The starting design is a nanobody modelled against bacterial 50S ribosomal protein L13, a component of the large ribosomal subunit.

Target sequence: MTEKRTHIVDAGGKRLGRVASQVAYVLLGKDRTDFSKNTVSNVSVVVENVNDLNISEKKRATKIYDRYSGFHGGRKEESLGELIAKKGVSEALKKAVYNMLPANRLRKNRMKNLIIK

Starting nanobody: QVQLQESGGGLVQAGGSLRLSCAASGSVSNILRMGWYRQAPGKEREFVAAILLDLVTTYADSVKGRFTISRDNAKNTVYLQMNSLKPEDTAVYYCAVRLFSNRRTQYWGQGTQVTVSS

Residues are numbered sequentially along each chain, not by an antibody scheme. The binder's CDR2 loop lies between a target strand (T6 to D10) and a helix bearing R18, Q22 and Y25. CDR1 touches the target's Y25 and D31, while CDR3 reaches Y25 and the loop from K30 to T33.

All structures and outcomes here come from comparing computer predictions, not from measurement. Each design is judged against the reference, the best design so far, and substitutions always refer to the binder.

## Design 1: T57W+F100I+R103K

Binder T57 hydrogen-bonds to the backbone of target I8, F100 rests on target Y25, and R103 bonds to the target backbone at K30 and R32. Is predicted binding tighter or looser after these substitutions?

Result: Looser. W57 keeps the backbone pairing and lies against target I8, V9 and D10, and K103 bonds to Y25. I100 has no steady contact, and binder D54 loses its backbone bond to target Q22. These losses may outweigh the added packing, so the starting design remains the reference.

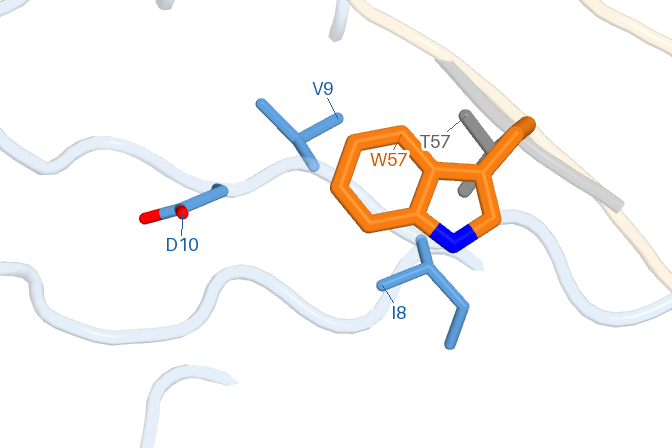
T57W beside target I8, V9 and D10, with the old side chain gray, the new one orange and the target's residues blue. Only one of the repeated predictions is pictured each time, with dashes for its possible hydrogen bonds; the text counts only contacts that most of the models share.

## Design 2: Y59V+F100Y+R104I

Binder Y59 and R104 only graze target I8 and T33, respectively, while F100 sits on target Y25. What does this trio do to the predicted strength of the complex?

Result: It weakens it. I104 settles against target T33, but neither V59 nor Y100 holds a contact. One new nonpolar contact apparently fails to make up for them.

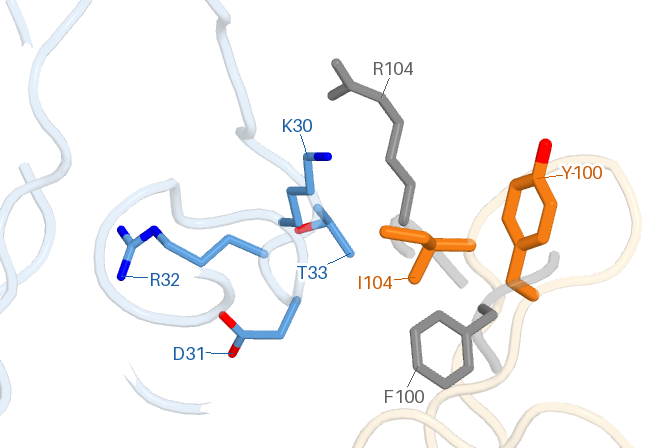
R104I and F100Y near target K30 to T33, with the old binder laid onto the new pose.

## Design 3: L53T+V56L+T57W

Binder L53 leans on target Q22 and Y25, V56 nestles among target H7, V9, Q22 and V26, and T57 pairs with target I8. Does predicted binding drop?

Result: Yes, steeply, and no reliable pose emerges. W57 can dock, as design 1 shows, which casts suspicion on shrinking L53 or crowding the space around V56.

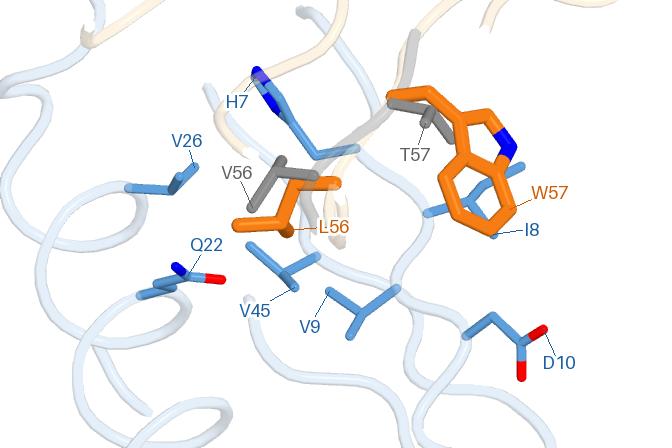
V56L and T57W with target H7 to D10, Q22 and V26.

## Design 4: L32A+F100W+R103K

Binder L32 touches target Y25 and D31, F100 shares Y25, and R103 bonds to the target's loop backbone. Suppose all three are replaced. What happens to predicted binding?

Result: It probably weakens a great deal. W100 still meets target Y25, and K103 bonds to K30 and touches D31. A32 loses both of leucine's contacts, plausibly because a methyl group is too short to reach.

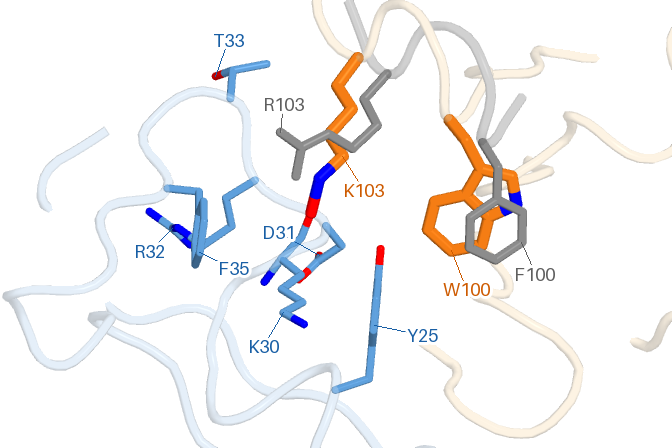
R103K and F100W with target Y25, K30 to T33 and F35.

## Design 5: L32H+L52H+R103D

Binder L32 and L52 both lie against target D31, with L32 also on Y25, and R103 bonds to the target backbone at K30 and R32. Does this variant hold on more tightly in the model?

Result: Seemingly not; its grip loosens sharply. The nanobody adopts a different pose, with H32 bonding to target E48, H52 to target D10, and D103 making no lasting contact. Aspartate cannot donate hydrogen bonds to backbone carbonyls as arginine can, which may help dislodge it.

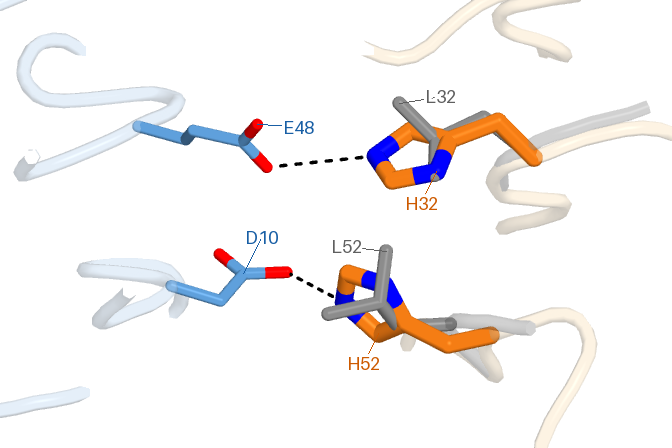
L52H and L32H near target D10 and E48, with the old binder laid onto the new pose.

## Design 6: L32D+L55R+V56I

Binder L55 fits against target K14, R18, V19 and Q22. V56 sits next door between strand and helix, and L32 covers target Y25 and D31. Tighter or looser predicted binding?

Result: Far looser, with no dependable pose. Charge repulsion is a possible cause, since D32 would face target D31 and R55 would approach target K14 and R18.

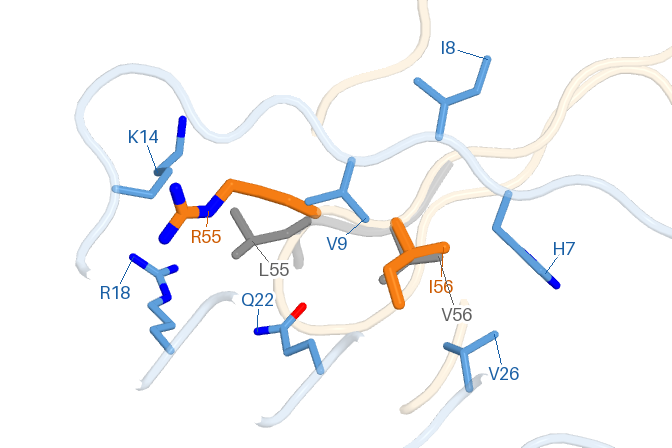
V56I and L55R among target H7, V9, K14, R18, Q22 and V26, with the variant laid onto the reference pose.

## Design 7: L55F+V56K+R104Y

Binder L55 and V56 both press on the target helix around Q22, while R104 brushes target T33. What do these substitutions do to the computed strength of the complex?

Result: They weaken it severely, leaving the docking uncertain. K56 is a natural suspect, as it puts a long, charged side chain where valine meets the nonpolar V9 and V26 of the target.

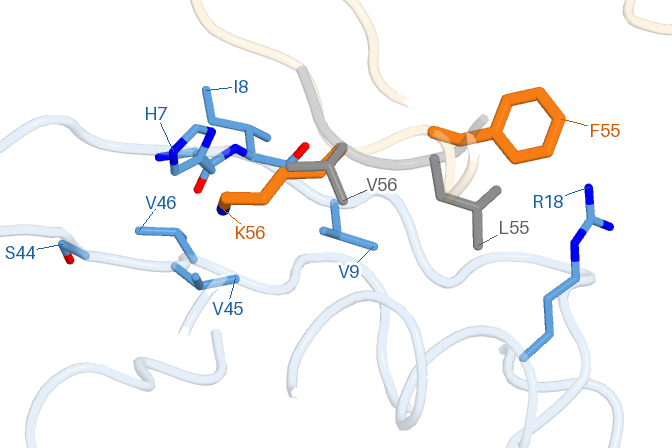
L55F and V56K near target H7 to V9, R18 and S44 to V46, with the variant laid onto the reference pose.

## Design 8: L55T+T57F+R103W

Binder L55 lies on the target helix, T57 bonds to the strand at I8, and R103 bonds to the loop at K30 and R32. Does modelled binding drop?

Result: Yes, it plunges, and the model cannot place the binder with confidence. Threonine offers less nonpolar surface than leucine, and the two aromatics lack their predecessors' polar tips, so all three attachment points may suffer.

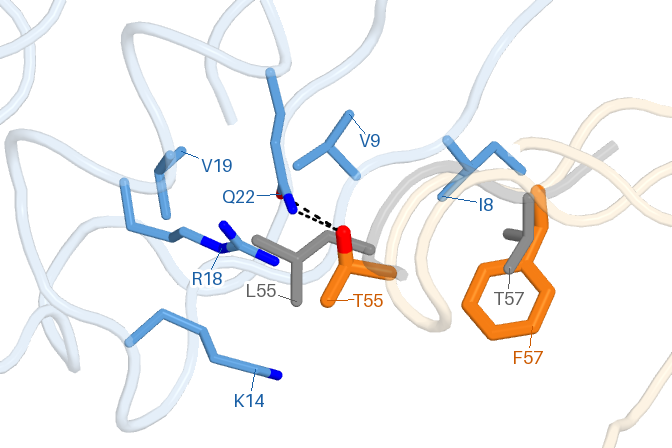
L55T and T57F with target I8, V9, K14, R18, V19 and Q22.

## Design 9: D54K+F100T+R103F

Binder D54 forms a salt bridge with target R18 and hydrogen-bonds to Q22. F100 touches target Y25, and R103 bonds to the target loop. With these three replaced, what is expected of binding?

Result: It likely weakens greatly. K54 only skims target Q22, T100 loses Y25, and F103 merely brushes the loop. Trading a salt bridge for a positive charge near target R18 is probably part of the cost.

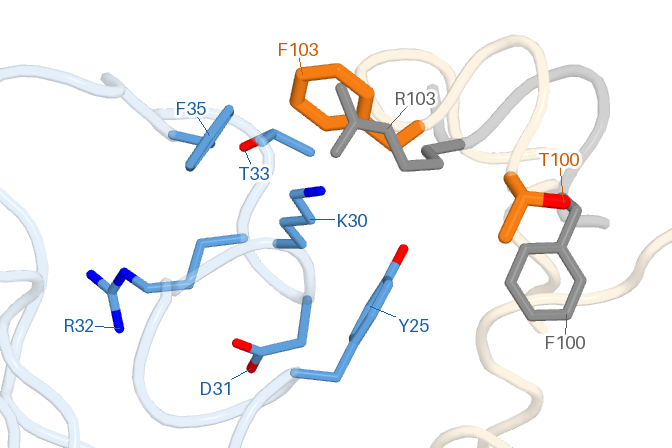
R103F and F100T with target Y25, K30 to T33 and F35.

## Design 10: L53R+D54A+L55I

These consecutive binder residues all touch target Q22, with L53 also on Y25, D54 paired with R18, and L55 reaching K14, R18 and V19. Is the variant predicted to hold on more tightly?

Result: Seemingly not; its grip is far looser and its pose unresolved. Alanine cannot form the salt bridge, and R53 adds positive charge near an already basic patch, both plausible handicaps.

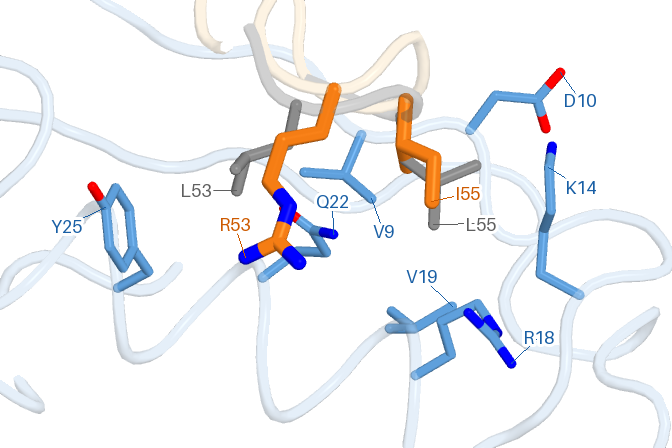
L55I and L53R with target V9, K14, R18, V19, Q22 and Y25.

## Design 11: L32I+L52D+Y59F

Binder L32 and L52 flank target D31, L32 also meets Y25, and Y59 lightly touches target I8. Tighter or looser in the prediction?

Result: Much looser, with no trustworthy pose. Two substitutions look conservative, but D52 would bring a negative charge up to target D31. That is a reasonable explanation, though the altered branching of I32 could matter too.

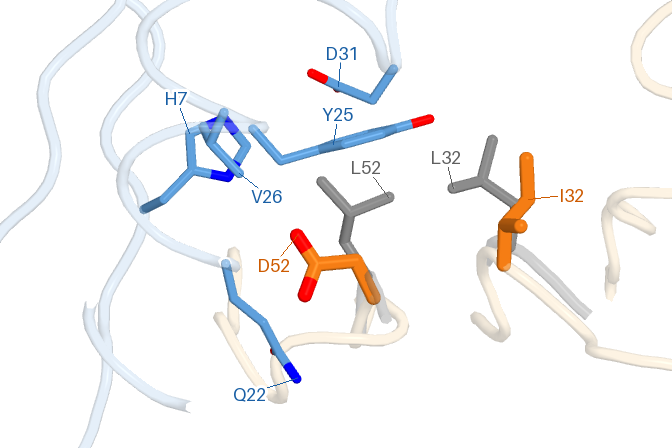
L52D and L32I near target Q22, Y25, V26 and D31, with the variant laid onto the reference pose.

## Design 12: F100Y+R103G+R104K

In the binder's CDR3, F100 rests on target Y25, R103 bonds to target K30 and R32, and R104 grazes target T33. What happens to the predicted strength of the complex?

Result: It falls a long way, and no clear pose survives. Design 2 still docks with Y100, so glycine may be the larger problem: it removes a hydrogen-bonding side chain and makes the loop more flexible.

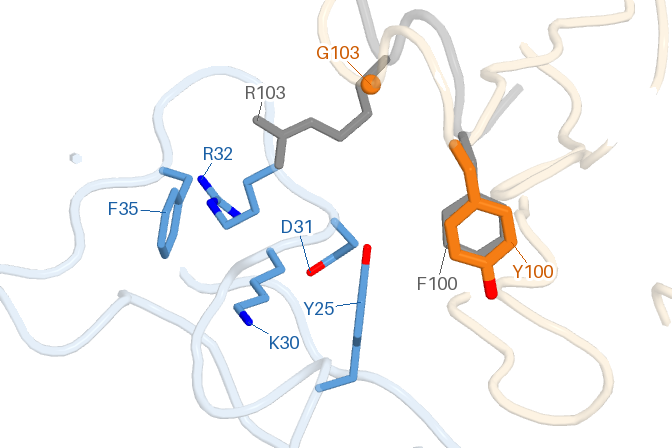
R103G and F100Y with target Y25, K30, D31, R32 and F35.

## Design 13: D54Y+L55F+Y59L

Binder D54 pairs with target R18 and Q22, L55 lies along the same helix, and Y59 just reaches target I8. Does computed binding drop?

Result: Yes, it drops. F55 keeps leucine's contacts and adds target V9, so this site can hold a ring. Y54 stays against target Q22 but gives up the R18 salt bridge, a likely cost, and L59 has no stable contact.

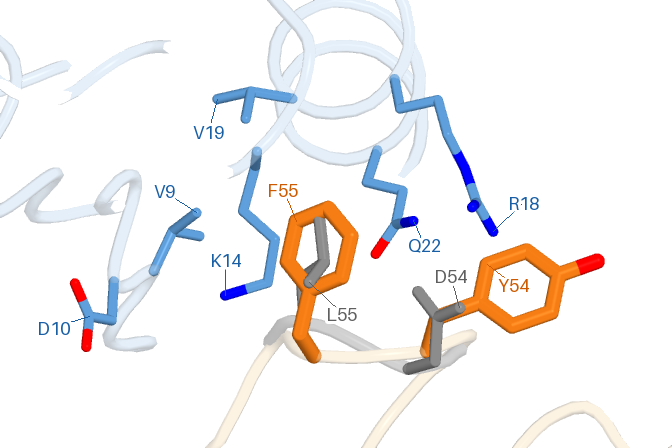
L55F and D54Y with target V9, D10, K14, R18, V19 and Q22.

## Design 14: L32V+L53F+T58D

Binder L32 and L53 both lean on target Y25, while T58 touches target R5 and hydrogen-bonds to H7. Suppose these substitutions go in. How does predicted binding fare?

Result: It probably weakens drastically, and the pose becomes unreliable. Shortening one leucine and enlarging the other may spoil the fit around target Y25, although D58 could equally be responsible.

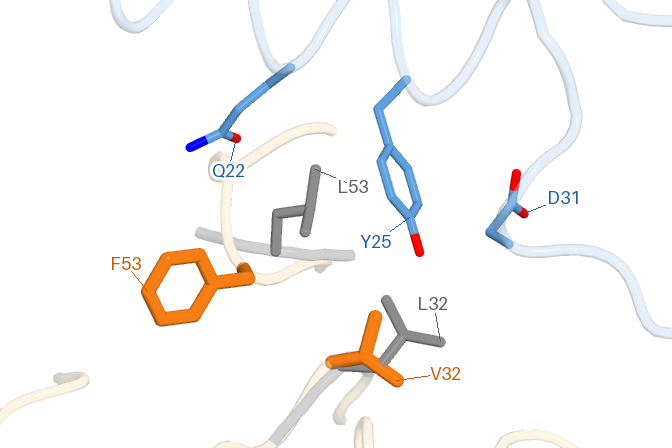
L53F and L32V near target Q22, Y25 and D31, with the variant laid onto the reference pose.

## Design 15: L52I+D54E+R103K

Binder L52 touches target D31, D54 pairs with target R18 and Q22, and R103 bonds to the target backbone at K30 and R32. Does this variant grip more tightly in the model?

Result: Seemingly yes, and it becomes the reference. I52 stays on target D31, E54 keeps the R18 salt bridge and the backbone bond to Q22, and K103 bonds to Y25. Binder R33 gains a salt bridge with target D31, and T58 moves its bond from target H7 to the T6 backbone.

Each substitution preserves its position's chemistry, perhaps allowing a better fit. None earns the credit alone, and K103 also appears in two weaker designs.

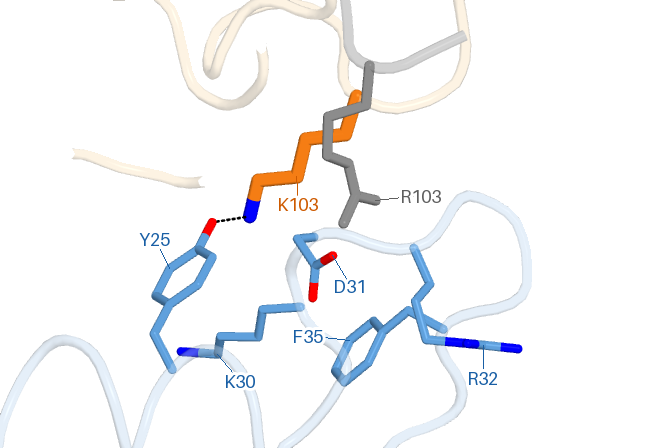
R103K with target Y25, K30, D31, R32 and F35.

## Design 16: V28T+R33E+Q106R

In the new reference, binder V28 and Q106 have no steady target contact. Binder R33 bridges to target D31 but also sits near the like-charged target R5. Tighter or looser predicted binding?

Result: Tighter, so these substitutions are carried forward too. None of the new residues makes a lasting contact. Elsewhere, T58 regains its bond to target H7, K103 bonds to the target K30 backbone, and R104 rests on target T33 instead of bonding to it. Relief of repulsion from target R5 may outweigh the lost salt bridge, but the contacts do not settle the cause.

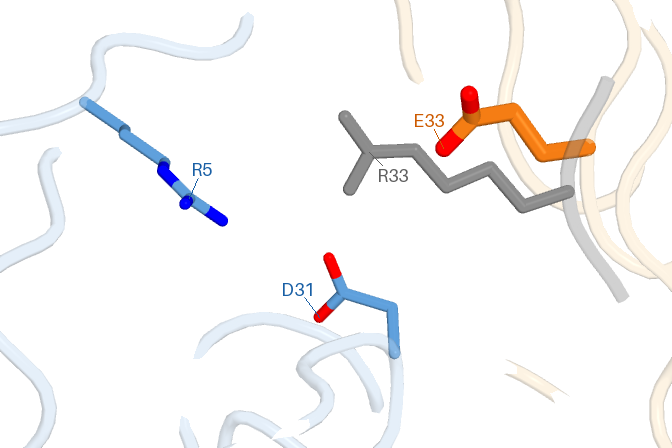
R33E with target R5 and D31.

## Design 17: T57Y+R98K+F100T

Binder T57 bonds to target I8 through both backbone and side chain, R98 bonds to the backbone of target D31, and F100 now only grazes target Y25. What do these substitutions do to the modelled complex's strength?

Result: They weaken it greatly, and design 16 stays the reference. Y57 retains only the backbone pairing, K98 keeps its bond, and T100 has no steady contact. Losing threonine's side-chain bond may contribute, but such small contact changes hardly explain so large a fall.

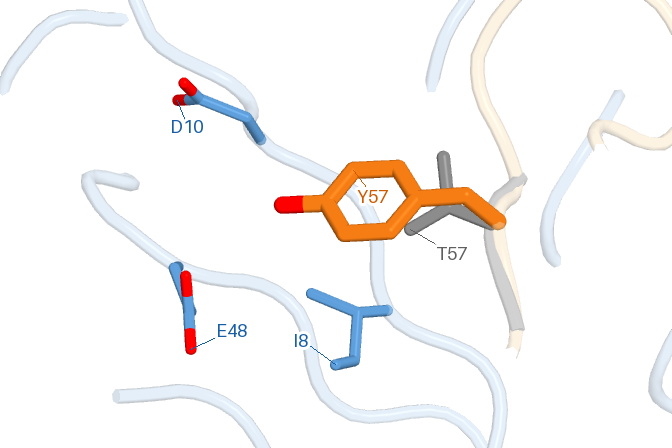
T57Y with target I8, D10 and E48.

## Design 18: L32M+V56P+T58E

Binder L32 lies on target Y25 and D31, V56 sits among target H7, V9, Q22 and V26, and T58 bonds to H7. Does predicted binding drop?

Result: Yes, heavily, with no credible pose. Proline restricts the backbone and lacks an amide hydrogen, so it could distort the stretch that pairs with the target strand.

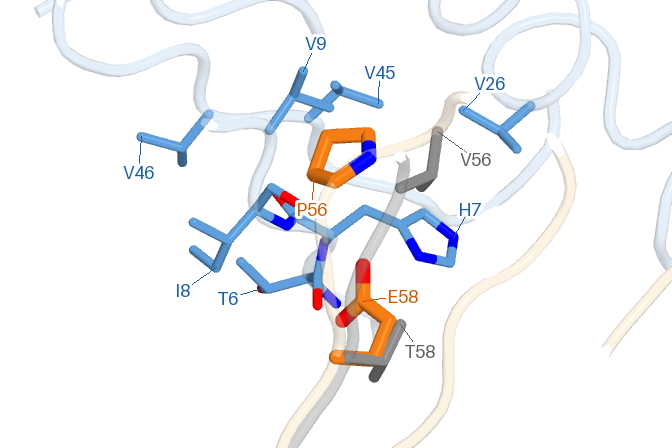
V56P and T58E near target T6 to V9 and V26, with the variant laid onto the reference pose.

## Design 19: T57N+T58D+F100G

Binder T57 and T58 bond to target I8 and H7, respectively, and F100 brushes target Y25. If all three are replaced, what is expected of binding?

Result: It likely weakens sharply, and the binder's placement is uncertain. Threonine favors an extended backbone more than asparagine or aspartate does, so the strand pairing may suffer, while glycine may loosen CDR3.

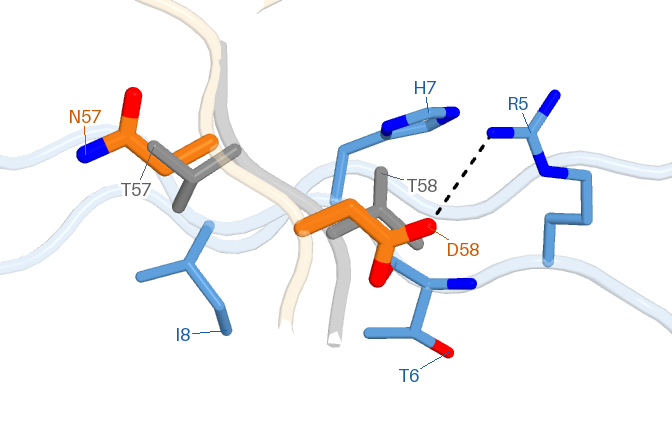
T57N and T58D with target R5 to I8.

## What the target wants

The best design overall is design 16, carrying V28T+R33E+L52I+D54E+R103K+Q106R. Its interface is confidently modelled, and its predicted binding is far better than the start's.

Final sequence: QVQLQESGGGLVQAGGSLRLSCAASGSTSNILEMGWYRQAPGKEREFVAAIILELVTTYADSVKGRFTISRDNAKNTVYLQMNSLKPEDTAVYYCAVRLFSNKRTRYWGQGTQVTVSS

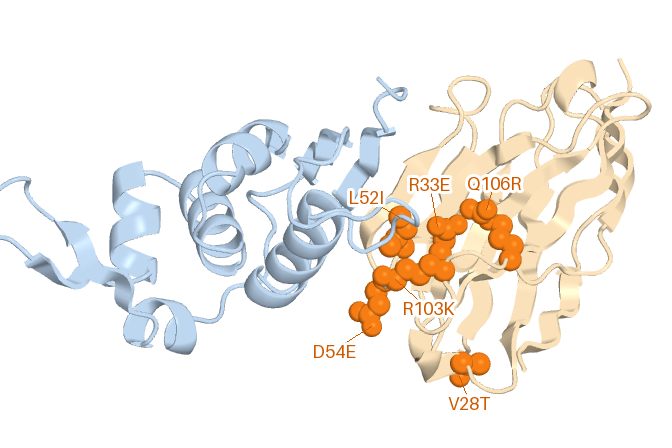
The final complex, with the target pale blue, the binder pale orange and side chains that differ from the start shown as orange spheres.

Because substitutions always come in threes, preferences at single positions are inferences. The predictions favor an interface centered on the binder's CDR2: isoleucine at 52 against target V26 and D31, leucines at 53 and 55 on the helix, and a compact valine at 56 between helix and strand. They favor an acid at 54 to meet target R18, and threonines at 57 and 58 to bond with target I8 and H7.

Around that core, they favor binder L32 against target Y25 and D31, and long, positive side chains at 98, 103 and 104 along the target's K30 to T33 loop. Glutamate at binder 33, in place of an arginine near target R5, is part of a favored combination. Binder F100 seems worth keeping despite its light contact, since every design replacing it fares worse.

The predictions argue against reshaping binder L32, L53 or V56, removing the acid at 54, and putting acids at 32, 52, 58 or 103. They also disfavor positive charges at 53 to 56 and aromatic rings at 57. What they reward on this target is a preserved nonpolar core and strand pairing, with modest adjustments of shape and charge around them.